Antibody Fv candidates against a Streptomyces acyl carrier protein

The target is an acyl carrier protein from Streptomyces, and the binder is an antibody Fv, a heavy-chain and a light-chain variable domain, each numbered sequentially from its first residue.

Target sequence: MSNAQVTGLEQQIQAVLVSAIADDLEVDPQTIDQDARFTDLGLDSAGLIAVSAQVSEELGHEVGTEEFFEHVSVTELARHLAGRTP

Starting design: VH: QVQLQQSGPELVRPGVSVKISCKGSGYSFAYLYMHWVKQSHAESLEWIGVILPKNGETNYNQKFKDKATMTVDISSSTAYLELARLTSEDSAIYYCARLALLTQSFGYWGQGTLVTVSS VL: DIVMTQTPKFLLVSAGDKVTITCKASQSISDELTWYQQKPGQSPKLLIYYASNRHTGVPDRFTGSGYGTDFTFTISTVQAEDLAVYFCQQFYSSPWTFGGGTKVEIK

Backbone model:
């Protein structure tokens, strides 16, 4: 327990991603299928840019749009980001 | 935008309790930890503890375990810090704070709530 | 509890000077150290995380380094707006603890 917040980091990142996507799509966060591809959720290029910017700010670390193409769902991207701790 | 808006200053007598609030907006309030920090002097910061709003789970700095109680109201996206049996040593600015998550550092701070305990 | 010993407690410098602030941890904290700036009347502001990474929007003149127990924060060319109290903080173990702060004043 070297960090009071190590537990649940992936879940917290998921919440950040879901909130940003839901804001862009103007839908209820609970309707976001976290295993669906971002493009299947209805995010277009402009949406991905906006979501990337909001997520980068909130996480305090840059998450470029290229990461969304490499890790194509909320579940996959959150797992990747949680494993990237410095 | 993540914003943390705290309740206004408190002037109270010794021996009573005070409850201050922190409203979080622009993020998933229920799923992200809320921290509280005490600033007694310009050069004295102390971590009070942390609460996860979703389930109310807390972890307190042992120094504050008998002084501070952290609670939340998810429906209003508001966290609370209650300070019991106040003395002059409790006079301070109290901040709520949230991590900029991947930095593991406080990227977001409320504006602070001044608590003044006067005899 | 991990004690963070921050030195010096006070600096009076001229604009353009180099400022160096040191934090020592009472045990190894790896690189799990943060630096904050607090200007008069403001909340703390995140400057450096994980010992050496600048937070978004923080000017290049602010740098951090260190690992284990000894950490250094530097302002390469101090400016008038850098008047503040600077704090280190460890997040290696609970309870999270802060250094005693360094007040930087500009002549």
């Amino acid at each position: 327990m070297s960090n009071a917040q190590v537990t649940g980091l992936e879940q917290q990142i998921q919440a950040v991603l879901v909130s940003a996507i839901a804001d862009d799509l103007e839908v209820d966060p609970q309707t976001i299928d976290q295993d669906a591809r971002f493009t299947d959720l209805g995010l277009d290029s402009a949406g991905l840019i906006a979501v990337s910017a909001q997520v980068s700010e909130e996480l305090g670390h840059e998450v470029g749009t290229e990461e969304f193409f490499e890790h194509v769902s909320v579940t996959e991207l959150a797992r990747h980001l949680a494993g990237r701790t410095p | 935008q993540v914003q943390l808006q705290q309740s206004g200053p408190e002037l109270v007598r010794p021996g009573v309790s005070v409850k201050i609030s922190c409203k979080g907006s622009g993020y998933s309030f229920a799923y992200l930890y809320m921290h509280w920090v005490k600033q007694s002097h310009a050069e004295s910061l102390e971590w009070i503890g942390v609460i996860l709003p979703k389930n109310g789970e807390t972890n307190y700095n042992q120094k504050f375990k008998d002084k501070a109680t952290m609670t939340v109201d998810i429906s209003s996206s508001t966290a609370y810090l209650e300070l019991a049996r106040l003395t002059s040593e409790d006079s301070a600015i109290y901040y709520c704070a949230r991590l900029a998550l991947l930095t593991q550092s406080f990227g977001y701070w409320g504006q602070g709530t001044l608590v003044t305990v006067s005899s | 509890d991990i004690v963070m010993t921050q030195t010096p407690k006070f600096l009076l410098v001229s604009a353009g000077d180099k400022v160096t602030i040191t934090c020592k941890a009472s045990q190894s904290i790896s690189d799990e150290l943060t630096w904050y700036q607090q200007k008069p009347g403001q909340s703390p502001k995140l400057l450096i995380y994980y010992a050496s990474n600048r937070h978004t929007g923080v000017p290049d003149r602010f740098t951090g380094s260190g690992y284990g127990t000894d950490f250094t924060f530097t302002i390469s060319t101090v400016q008038a707006e850098d008047l503040a109290v600077y704090f280190c903080q460890q997040f290696y173990s609970s309870p999270w603890t802060f250094g005693g702060g360094t007040k930087v004043e500009i002549k």

Everything said here about structure or binding was computed; none of it was measured in a laboratory.

The first candidate carried the light-chain mutation Y50H. In the starting design, Tyr50 sits in the second light-chain loop and packed against the target's Pro86, near the end of the target chain. Following Y50H, this binder was predicted to bind the target far more weakly, so the starting design remained the one to beat. The model gave no trustworthy placement for His50. A likely reason is that histidine's ring is smaller and more polar than tyrosine's, and so covers a nonpolar proline less well.

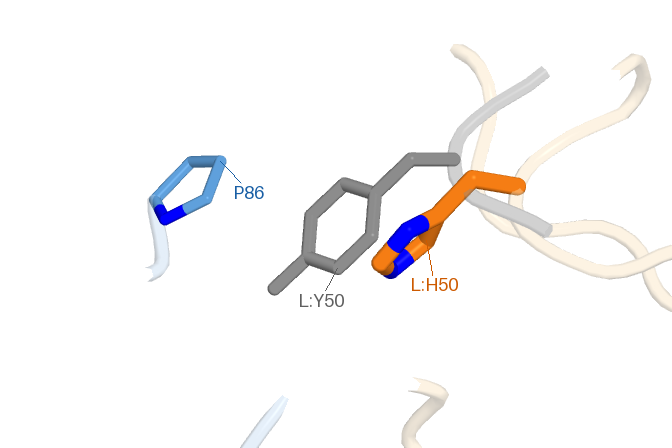
Close-up of light-chain Y50H, with the old side chain in gray, the new one in orange and the target's Pro86 in blue. The close-ups each come from a single predicted structure, whose polar contacts are dashed; the text follows the consensus of the predictions, so the two can differ.

The next candidate changed the same position in the starting design to arginine, Y50R. The residue being replaced was again the tyrosine resting on the target's Pro86. Carrying Y50R, the binder was, in relation to the best design so far, severely impaired in predicted binding, and it was set aside. Arg50 could not be placed with confidence either. Arginine brings a positive charge and no aromatic ring, which probably suits a proline contact poorly.

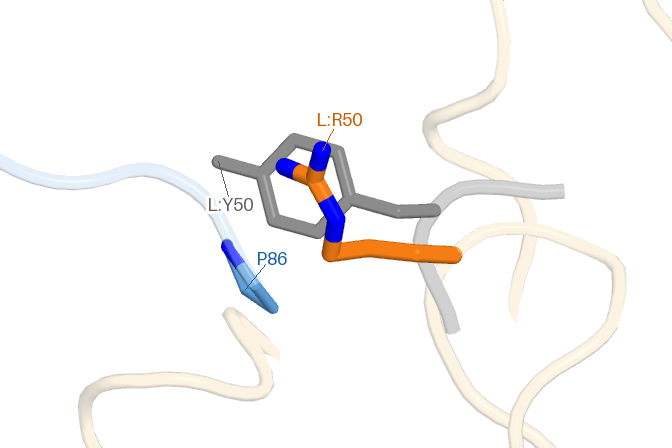
Close-up of light-chain Y50R beside the target's Pro86.

The heavy-chain mutation L99F came next, again in the starting design. Leu99 lies in the third heavy-chain loop, where it packed on the target's Gln5. After L99F, the binder was predicted to hold on to the target about as tightly as the best design so far, which was kept. Phe99 made only marginal contact with Gln5 and Val6, and heavy-chain Tyr33 lost its packing on Gln5. The larger ring evidently found no better surface here, and the prediction suggests that these contacts with Gln5 contribute little.

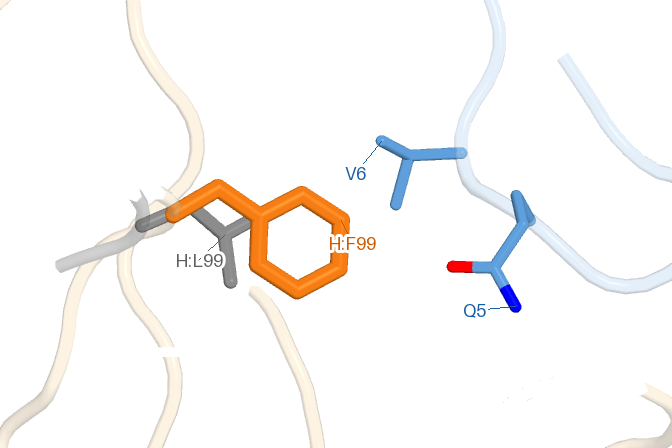
Close-up of heavy-chain L99F with the target's Gln5 and Val6.

Another candidate carried the heavy-chain mutation Y33H. Tyr33, in the first heavy-chain loop, packed on the target's Gln5 and Gln12 in the starting design. The predicted effect of Y33H on binding was null, and the starting design was retained. His33 nevertheless touched more of the target: it packed on Gln5, Val6, Thr7 and Gln12, and its side chain hydrogen-bonded to the backbone of Val6 and Thr7. Heavy-chain Leu52, Glu57 and Asn59 also gained contacts around Asn3 and Val6. Meanwhile, Leu99 let go of Gln5 and Leu101 let go of Leu9, and these losses may have offset the gains.

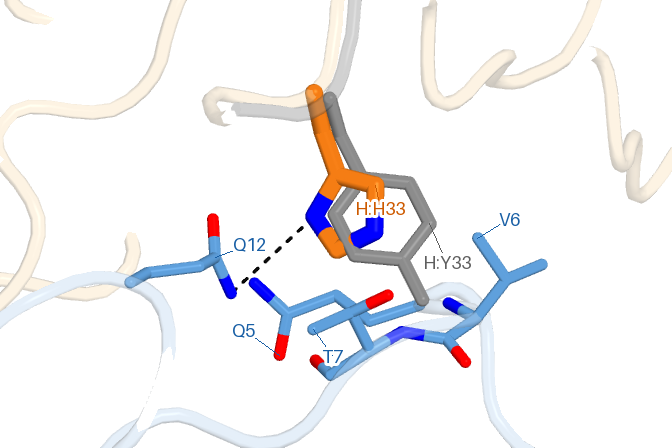
Close-up of heavy-chain Y33H with the target's Gln5, Val6, Thr7 and Gln12.

Heavy-chain G26A was then tried in the starting design. Gly26 is at the beginning of the first heavy-chain loop and came only marginally close to the target's Glu58. Following G26A, this binder was predicted to bind the target as strongly as before, so nothing was carried forward. Ala26 had no lasting contact with the target. Heavy-chain Tyr33 and Leu99 both lost their packing on Gln5, and Arg98 lost its hydrogen bond to the backbone of Glu58 while keeping its salt bridge to that residue. Since the prediction hardly moved, those lost contacts were probably not decisive.

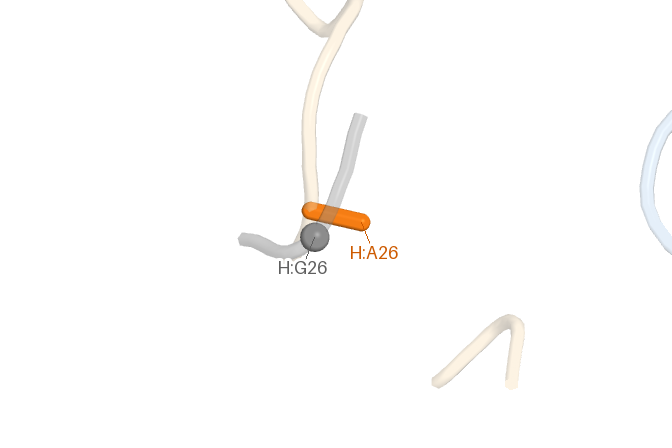
Close-up of heavy-chain G26A, with no target residue close enough to be drawn.

The following candidate combined four heavy-chain mutations: S28N, R98Y, L101F and L102S. In the starting design, Ser28 only grazed the target's Ala15 and Ser19. Arg98 formed a salt bridge with Glu58 and hydrogen-bonded to its backbone. Leu101 packed on Leu9, Gln12, Ile13 and Leu59, Leu102 packed on Leu59 and His61, and both leucines shared backbone hydrogen bonds with Leu59. Carrying all four, the binder was, in relation to the best design so far, gravely impaired in predicted binding, and the starting design stood. None of the new side chains could be placed reliably. Losing arginine's positive charge opposite Glu58 and a leucine's nonpolar bulk near Leu59 could both have hurt, but the four effects cannot be separated.

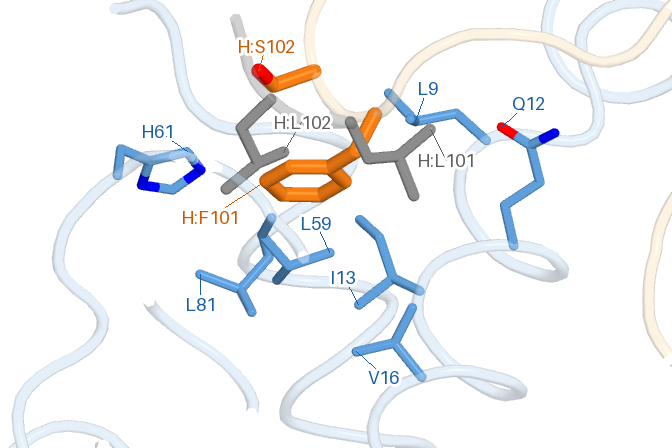
Close-up of heavy-chain L101F and L102S with the target's Leu9, Gln12, Ile13, Val16, Leu59, His61 and Leu81.

One candidate paired heavy-chain Y33F with light-chain W96F. Tyr33 packed on the target's Gln5 and Gln12, and Trp96, in the third light-chain loop, packed on Ala4. After this pair of mutations, the binder was predicted to hold on to the target more loosely than the best design so far, which was still the starting design. Neither phenylalanine had a dependable placement, so the contacts do not explain the result. Y33F removes a polar hydroxyl and W96F shrinks an aromatic surface; either change, or both, might be responsible.

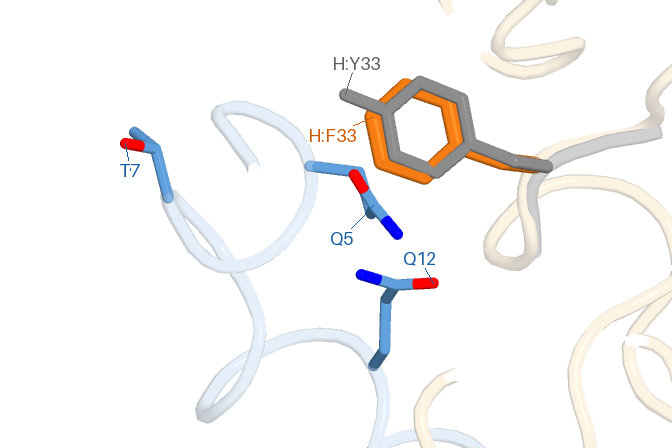
Close-up of heavy-chain Y33F with the target's Gln5, Thr7 and Gln12.

Heavy-chain L32F was tested alone in the starting design. Leu32, in the first heavy-chain loop, packed on the target's Gln12 and Val16. The predicted effect of L32F on binding was unfavorable, and the mutation was dropped. The model was unsure where Phe32 should go. Phenylalanine is as nonpolar as leucine but bulkier, so a plausible reading is that the space beside this helix accommodates leucine better.

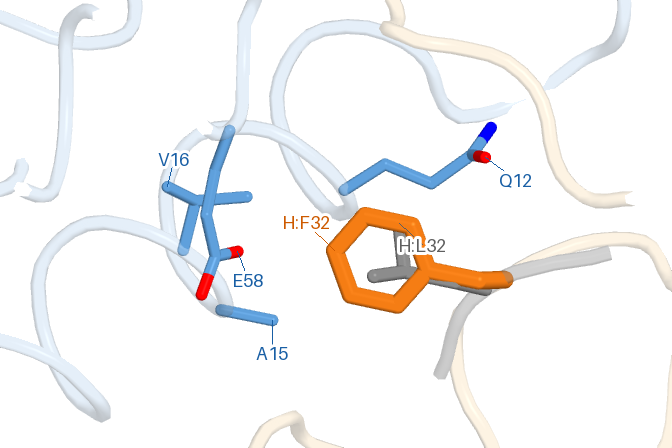
Close-up of heavy-chain L32F with the target's Gln12, Ala15, Val16 and Glu58.

Heavy-chain A100Y was also tested alone. Ala100 is in the middle of the third heavy-chain loop, and its small side chain only skimmed the target's Glu58, Leu59 and Gly60. Following A100Y, this binder was predicted to bind the target more strongly, and it became the best design so far. Tyr100 packed on Glu57, Glu58 and Gly60. Around it, Leu101 exchanged its backbone hydrogen bond with Leu59 for one with Glu58 and lost its packing on Leu9, while Arg98 gave up its hydrogen bond to the backbone of Glu58. The likely benefit is the broad aromatic surface, which covers target residues that alanine was too small to reach.

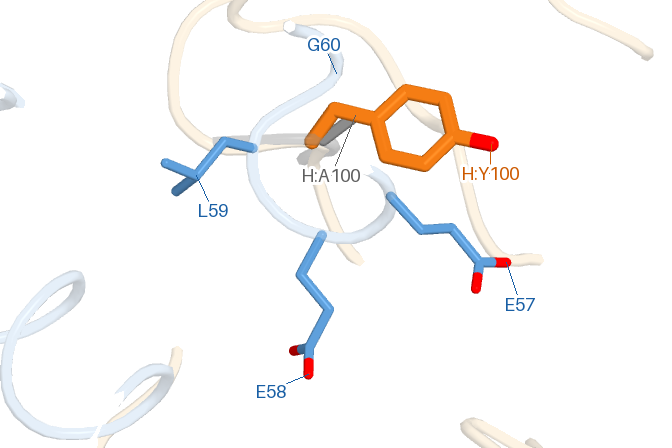
Close-up of heavy-chain A100Y with the target's Glu57, Glu58, Leu59 and Gly60.

With Tyr100 in place, the next candidate added light-chain H55Q. His55, in the second light-chain loop, lay at the fringe of the interface near the target's Gly60. Carrying H55Q, the binder was, in relation to the best design so far, unchanged in predicted binding, and His55 was kept. Gln55 stayed just as peripheral, although heavy-chain Tyr108 gained a hydrogen bond to Glu57. One polar side chain had replaced another where there was little contact to alter.

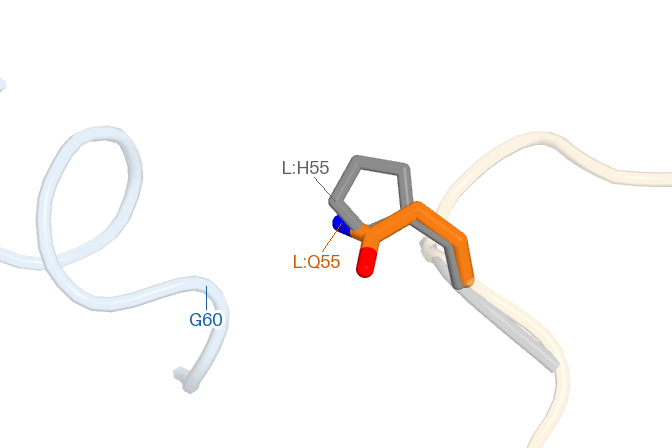
Close-up of light-chain H55Q with the target's Gly60.

Two light-chain mutations, D31N and S94D, were then added together to the Tyr100 design. Asp31, in the first light-chain loop, had no lasting contact with the target, and Ser94, in the third, only brushed Met1. After D31N and S94D, the binder was predicted to hold on to the target more tightly than the best design so far, and both mutations were carried forward. Asn31 still made no contact, while Asp94 came marginally close to Ser2 and Asn3. These slight changes do not explain the gain, and the pair cannot be divided into a helpful and a neutral half.

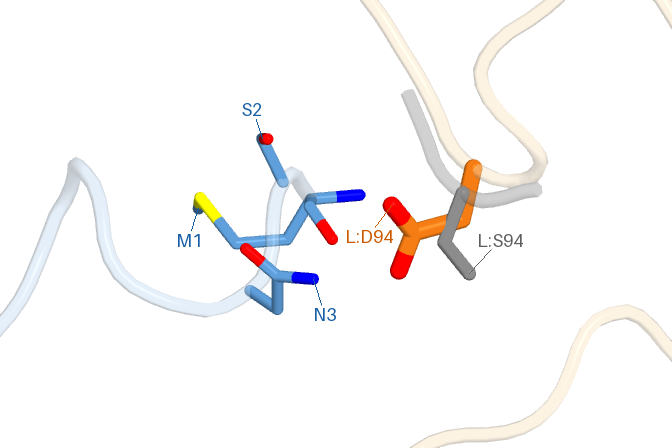
Close-up of light-chain S94D with the target's Met1, Ser2 and Asn3.

To this improved design, another candidate added heavy-chain H35T and V50K. Neither His35 nor Val50 had a steady contact with the target at that stage. The predicted effect of the pair on binding was strongly unfavorable, and both were discarded. Thr35 and Lys50 made no contact either, but the whole binding pose shifted. Ser28 gained hydrogen bonds to Gln54 and Glu58, while packing was lost between Val2 and Glu58, Ser28 and Ala15, and Leu32 and Gln12. Exchanging nonpolar valine for charged lysine may have disturbed the loops' support, though H35T could have contributed.

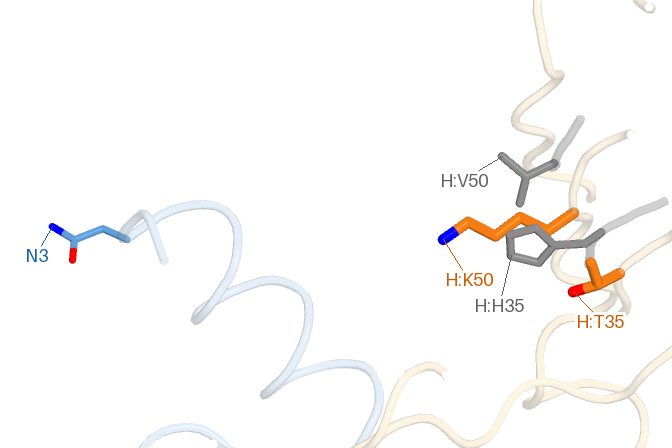
Close-up of heavy-chain V50K and H35T with the target's Asn3.

Light-chain E32Y was the next single mutation. Glu32, in the first light-chain loop, had no steady contact with the target. Following E32Y, this binder was predicted to bind the target as strongly as before, so Glu32 stayed. Tyr32 did not touch the target either, although neighboring Trp96 came to pack on Gln5. An aromatic ring can add little directly where it meets no target surface.

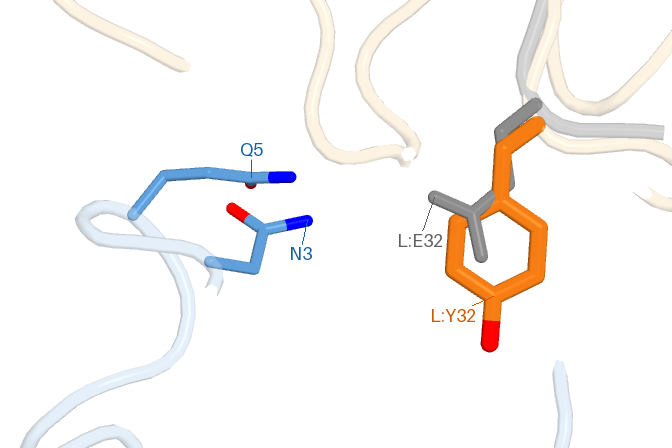
Close-up of light-chain E32Y with the target's Asn3 and Gln5.

A further candidate joined heavy-chain Y33K to light-chain D94T. Tyr33 packed on the target's Gln12, and Asp94 sat at the margin near Ser2 and Asn3. Carrying both, the binder was, in relation to the best design so far, impaired in predicted binding, and neither was kept. Lys33 still packed on Gln12 and added a hydrogen bond from its own backbone, whereas Thr94 lost touch with the target. Losing tyrosine's ring or aspartate's charge could each have mattered, but the combination does not say which did.

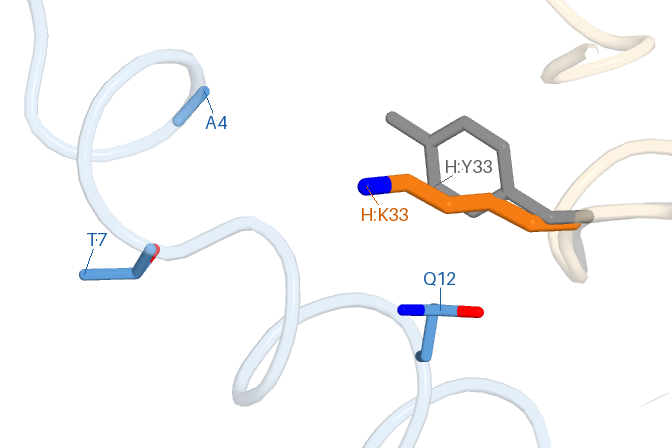
Close-up of heavy-chain Y33K with the target's Ala4, Thr7 and Gln12.

Light-chain Y50Q and D94E were also tried together. Tyr50 was still packing on the target's Pro86, and Asp94 was still near Ser2 and Asn3. After these two mutations, the binder was predicted to hold on to the target more loosely than the best design so far, which went forward unchanged. Gln50 had no steady contact, and Glu94 approached only Asn3. Polar glutamine probably replaces tyrosine poorly against proline, but the longer acid at position 94 may share the blame.

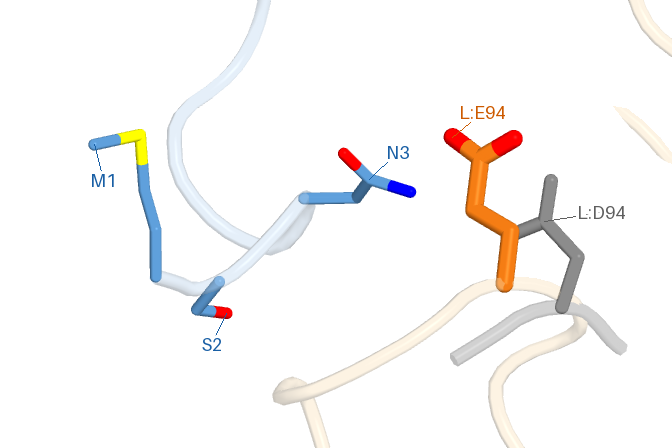
Close-up of light-chain D94E with the target's Met1, Ser2 and Asn3.

The next pair was heavy-chain Y108F and light-chain E32W. Tyr108, near the end of the third heavy-chain loop, packed on the target's Glu57 and Glu58, while Glu32 made no steady contact. The predicted effect of the pair on binding was null, and neither was adopted. Phe108 packed on Glu58 alone, and Trp32 touched nothing on the target. Tyr100 moved its packing from Glu57 and Glu58 to Leu59, Leu101 regained Leu9, Tyr33 gained a backbone hydrogen bond to Gln12, and Ser28 lost Ala15. These gains and losses may have balanced out.

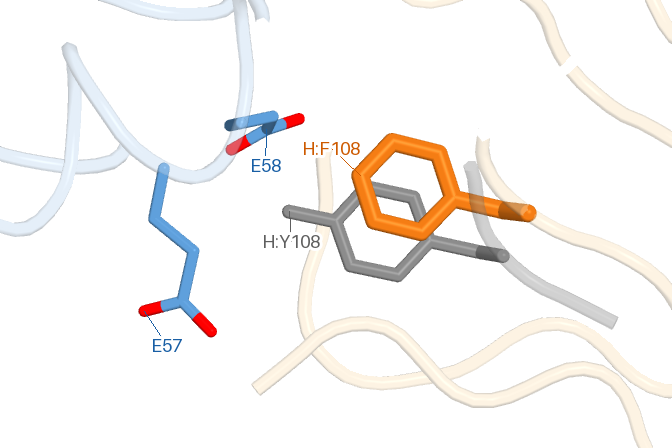
Close-up of heavy-chain Y108F with the target's Glu57 and Glu58.

Four mutations then entered the best design so far together: heavy-chain S28I and Y100F, and light-chain F91I and S93Q. Ser28 packed on the target's Ala15, Tyr100 covered Glu57, Glu58 and Gly60, Phe91 grazed Ser2, and Ser93 had no steady contact. Following these four, this binder was predicted to bind the target more strongly, and it became the new best design. Ile28 packed on Ala15, Val18, Ser19 and Pro29, while Phe100 kept all three of tyrosine's contacts. Ile91 only grazed Asn3, Gln93 remained out of contact, and Trp96 came to pack on Gln5. The clearest new contact is isoleucine's larger nonpolar surface at position 28, but the gain belongs to the set.

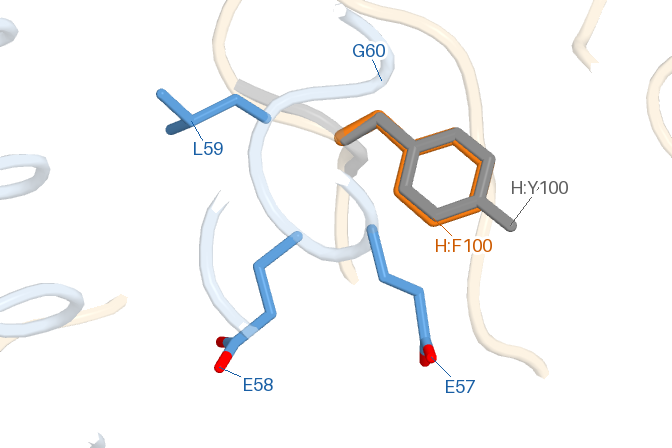
Close-up of heavy-chain Y100F with the target's Glu57, Glu58, Leu59 and Gly60.

Heavy-chain L52F and L101I were introduced into that design. Leu52, in the second heavy-chain loop, had no steady contact with the target. Leu101 packed on Gln12, Ile13 and Leu59 and shared a backbone hydrogen bond with Glu58. Carrying both mutations, the binder was, in relation to the best design so far, impaired in predicted binding, and both were rejected. Phe52 still made no contact, and Ile101 kept everything except its packing on Ile13. That loss might account for the decline, since isoleucine is equally nonpolar but differently shaped, though L52F cannot be excluded.

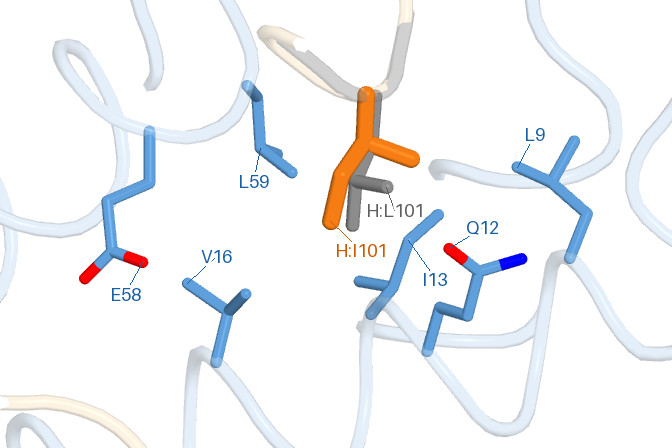
Close-up of heavy-chain L101I with the target's Leu9, Gln12, Ile13, Val16, Glu58 and Leu59.

The best design overall was therefore the one that gained S28I, Y100F, F91I and S93Q on top of A100Y, D31N and S94D. It was predicted to bind far more strongly than the starting design.

Final design: VH: QVQLQQSGPELVRPGVSVKISCKGSGYIFAYLYMHWVKQSHAESLEWIGVILPKNGETNYNQKFKDKATMTVDISSSTAYLELARLTSEDSAIYYCARLFLLTQSFGYWGQGTLVTVSS VL: DIVMTQTPKFLLVSAGDKVTITCKASQSISNELTWYQQKPGQSPKLLIYYASNRHTGVPDRFTGSGYGTDFTFTISTVQAEDLAVYFCQQIYQDPWTFGGGTKVEIK

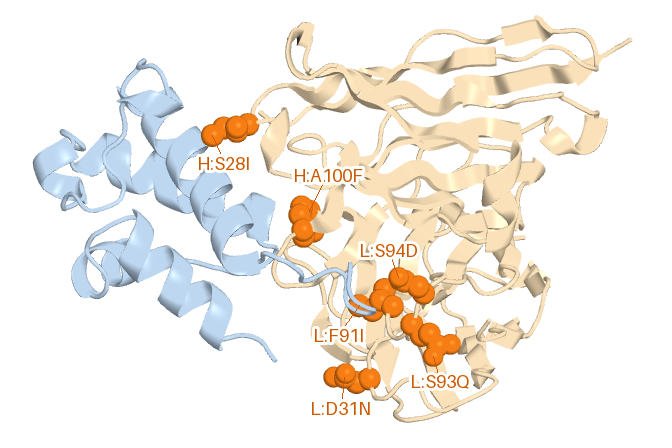
The whole final complex, with the target in pale blue, the binder in pale orange and the side chains that differ from the start as orange spheres.

For this target, the predictions favor a binder whose third heavy-chain loop carries much of the interface. Position 100 wants a large aromatic side chain over Glu57, Glu58 and Gly60: tyrosine helped on its own, and phenylalanine kept the same contacts within a successful group. Arg98 supplies a positive charge to Glu58, and Leu101 and Leu102 present nonpolar surface to Leu59 and its neighbors. Replacements at these three positions appeared only in combinations that did worse, so keeping the originals is the cautious choice.

In the first heavy-chain loop, position 32 favors leucine over bulkier phenylalanine. Position 28 appears to suit isoleucine, which reaches Ala15, Val18, Ser19 and Pro29, although its own share of the gain is unknown. Tyrosine at position 33 is a sound default; histidine was neutral, while phenylalanine and lysine appeared only in weaker pairs.

On the light chain, Tyr50 is worth keeping: histidine and arginine were each strongly unfavorable alone, and glutamine belonged to a weaker pair. Asp94 arrived in a favorable pair, and the pairs that replaced it with threonine or glutamate did worse, which supports aspartate without proving its value.

What the predictions advise against is polar or charged replacement of Tyr50, extra bulk at heavy-chain position 32, and the combined change of His35 and Val50, which shifted the pose without either residue touching the target. Contact counting is also a poor guide by itself, since Y33H gained many contacts and no predicted strength. Heavy-chain positions 26 and 99 and light-chain positions 32 and 55 tolerated the changes tried, but offered no improvement.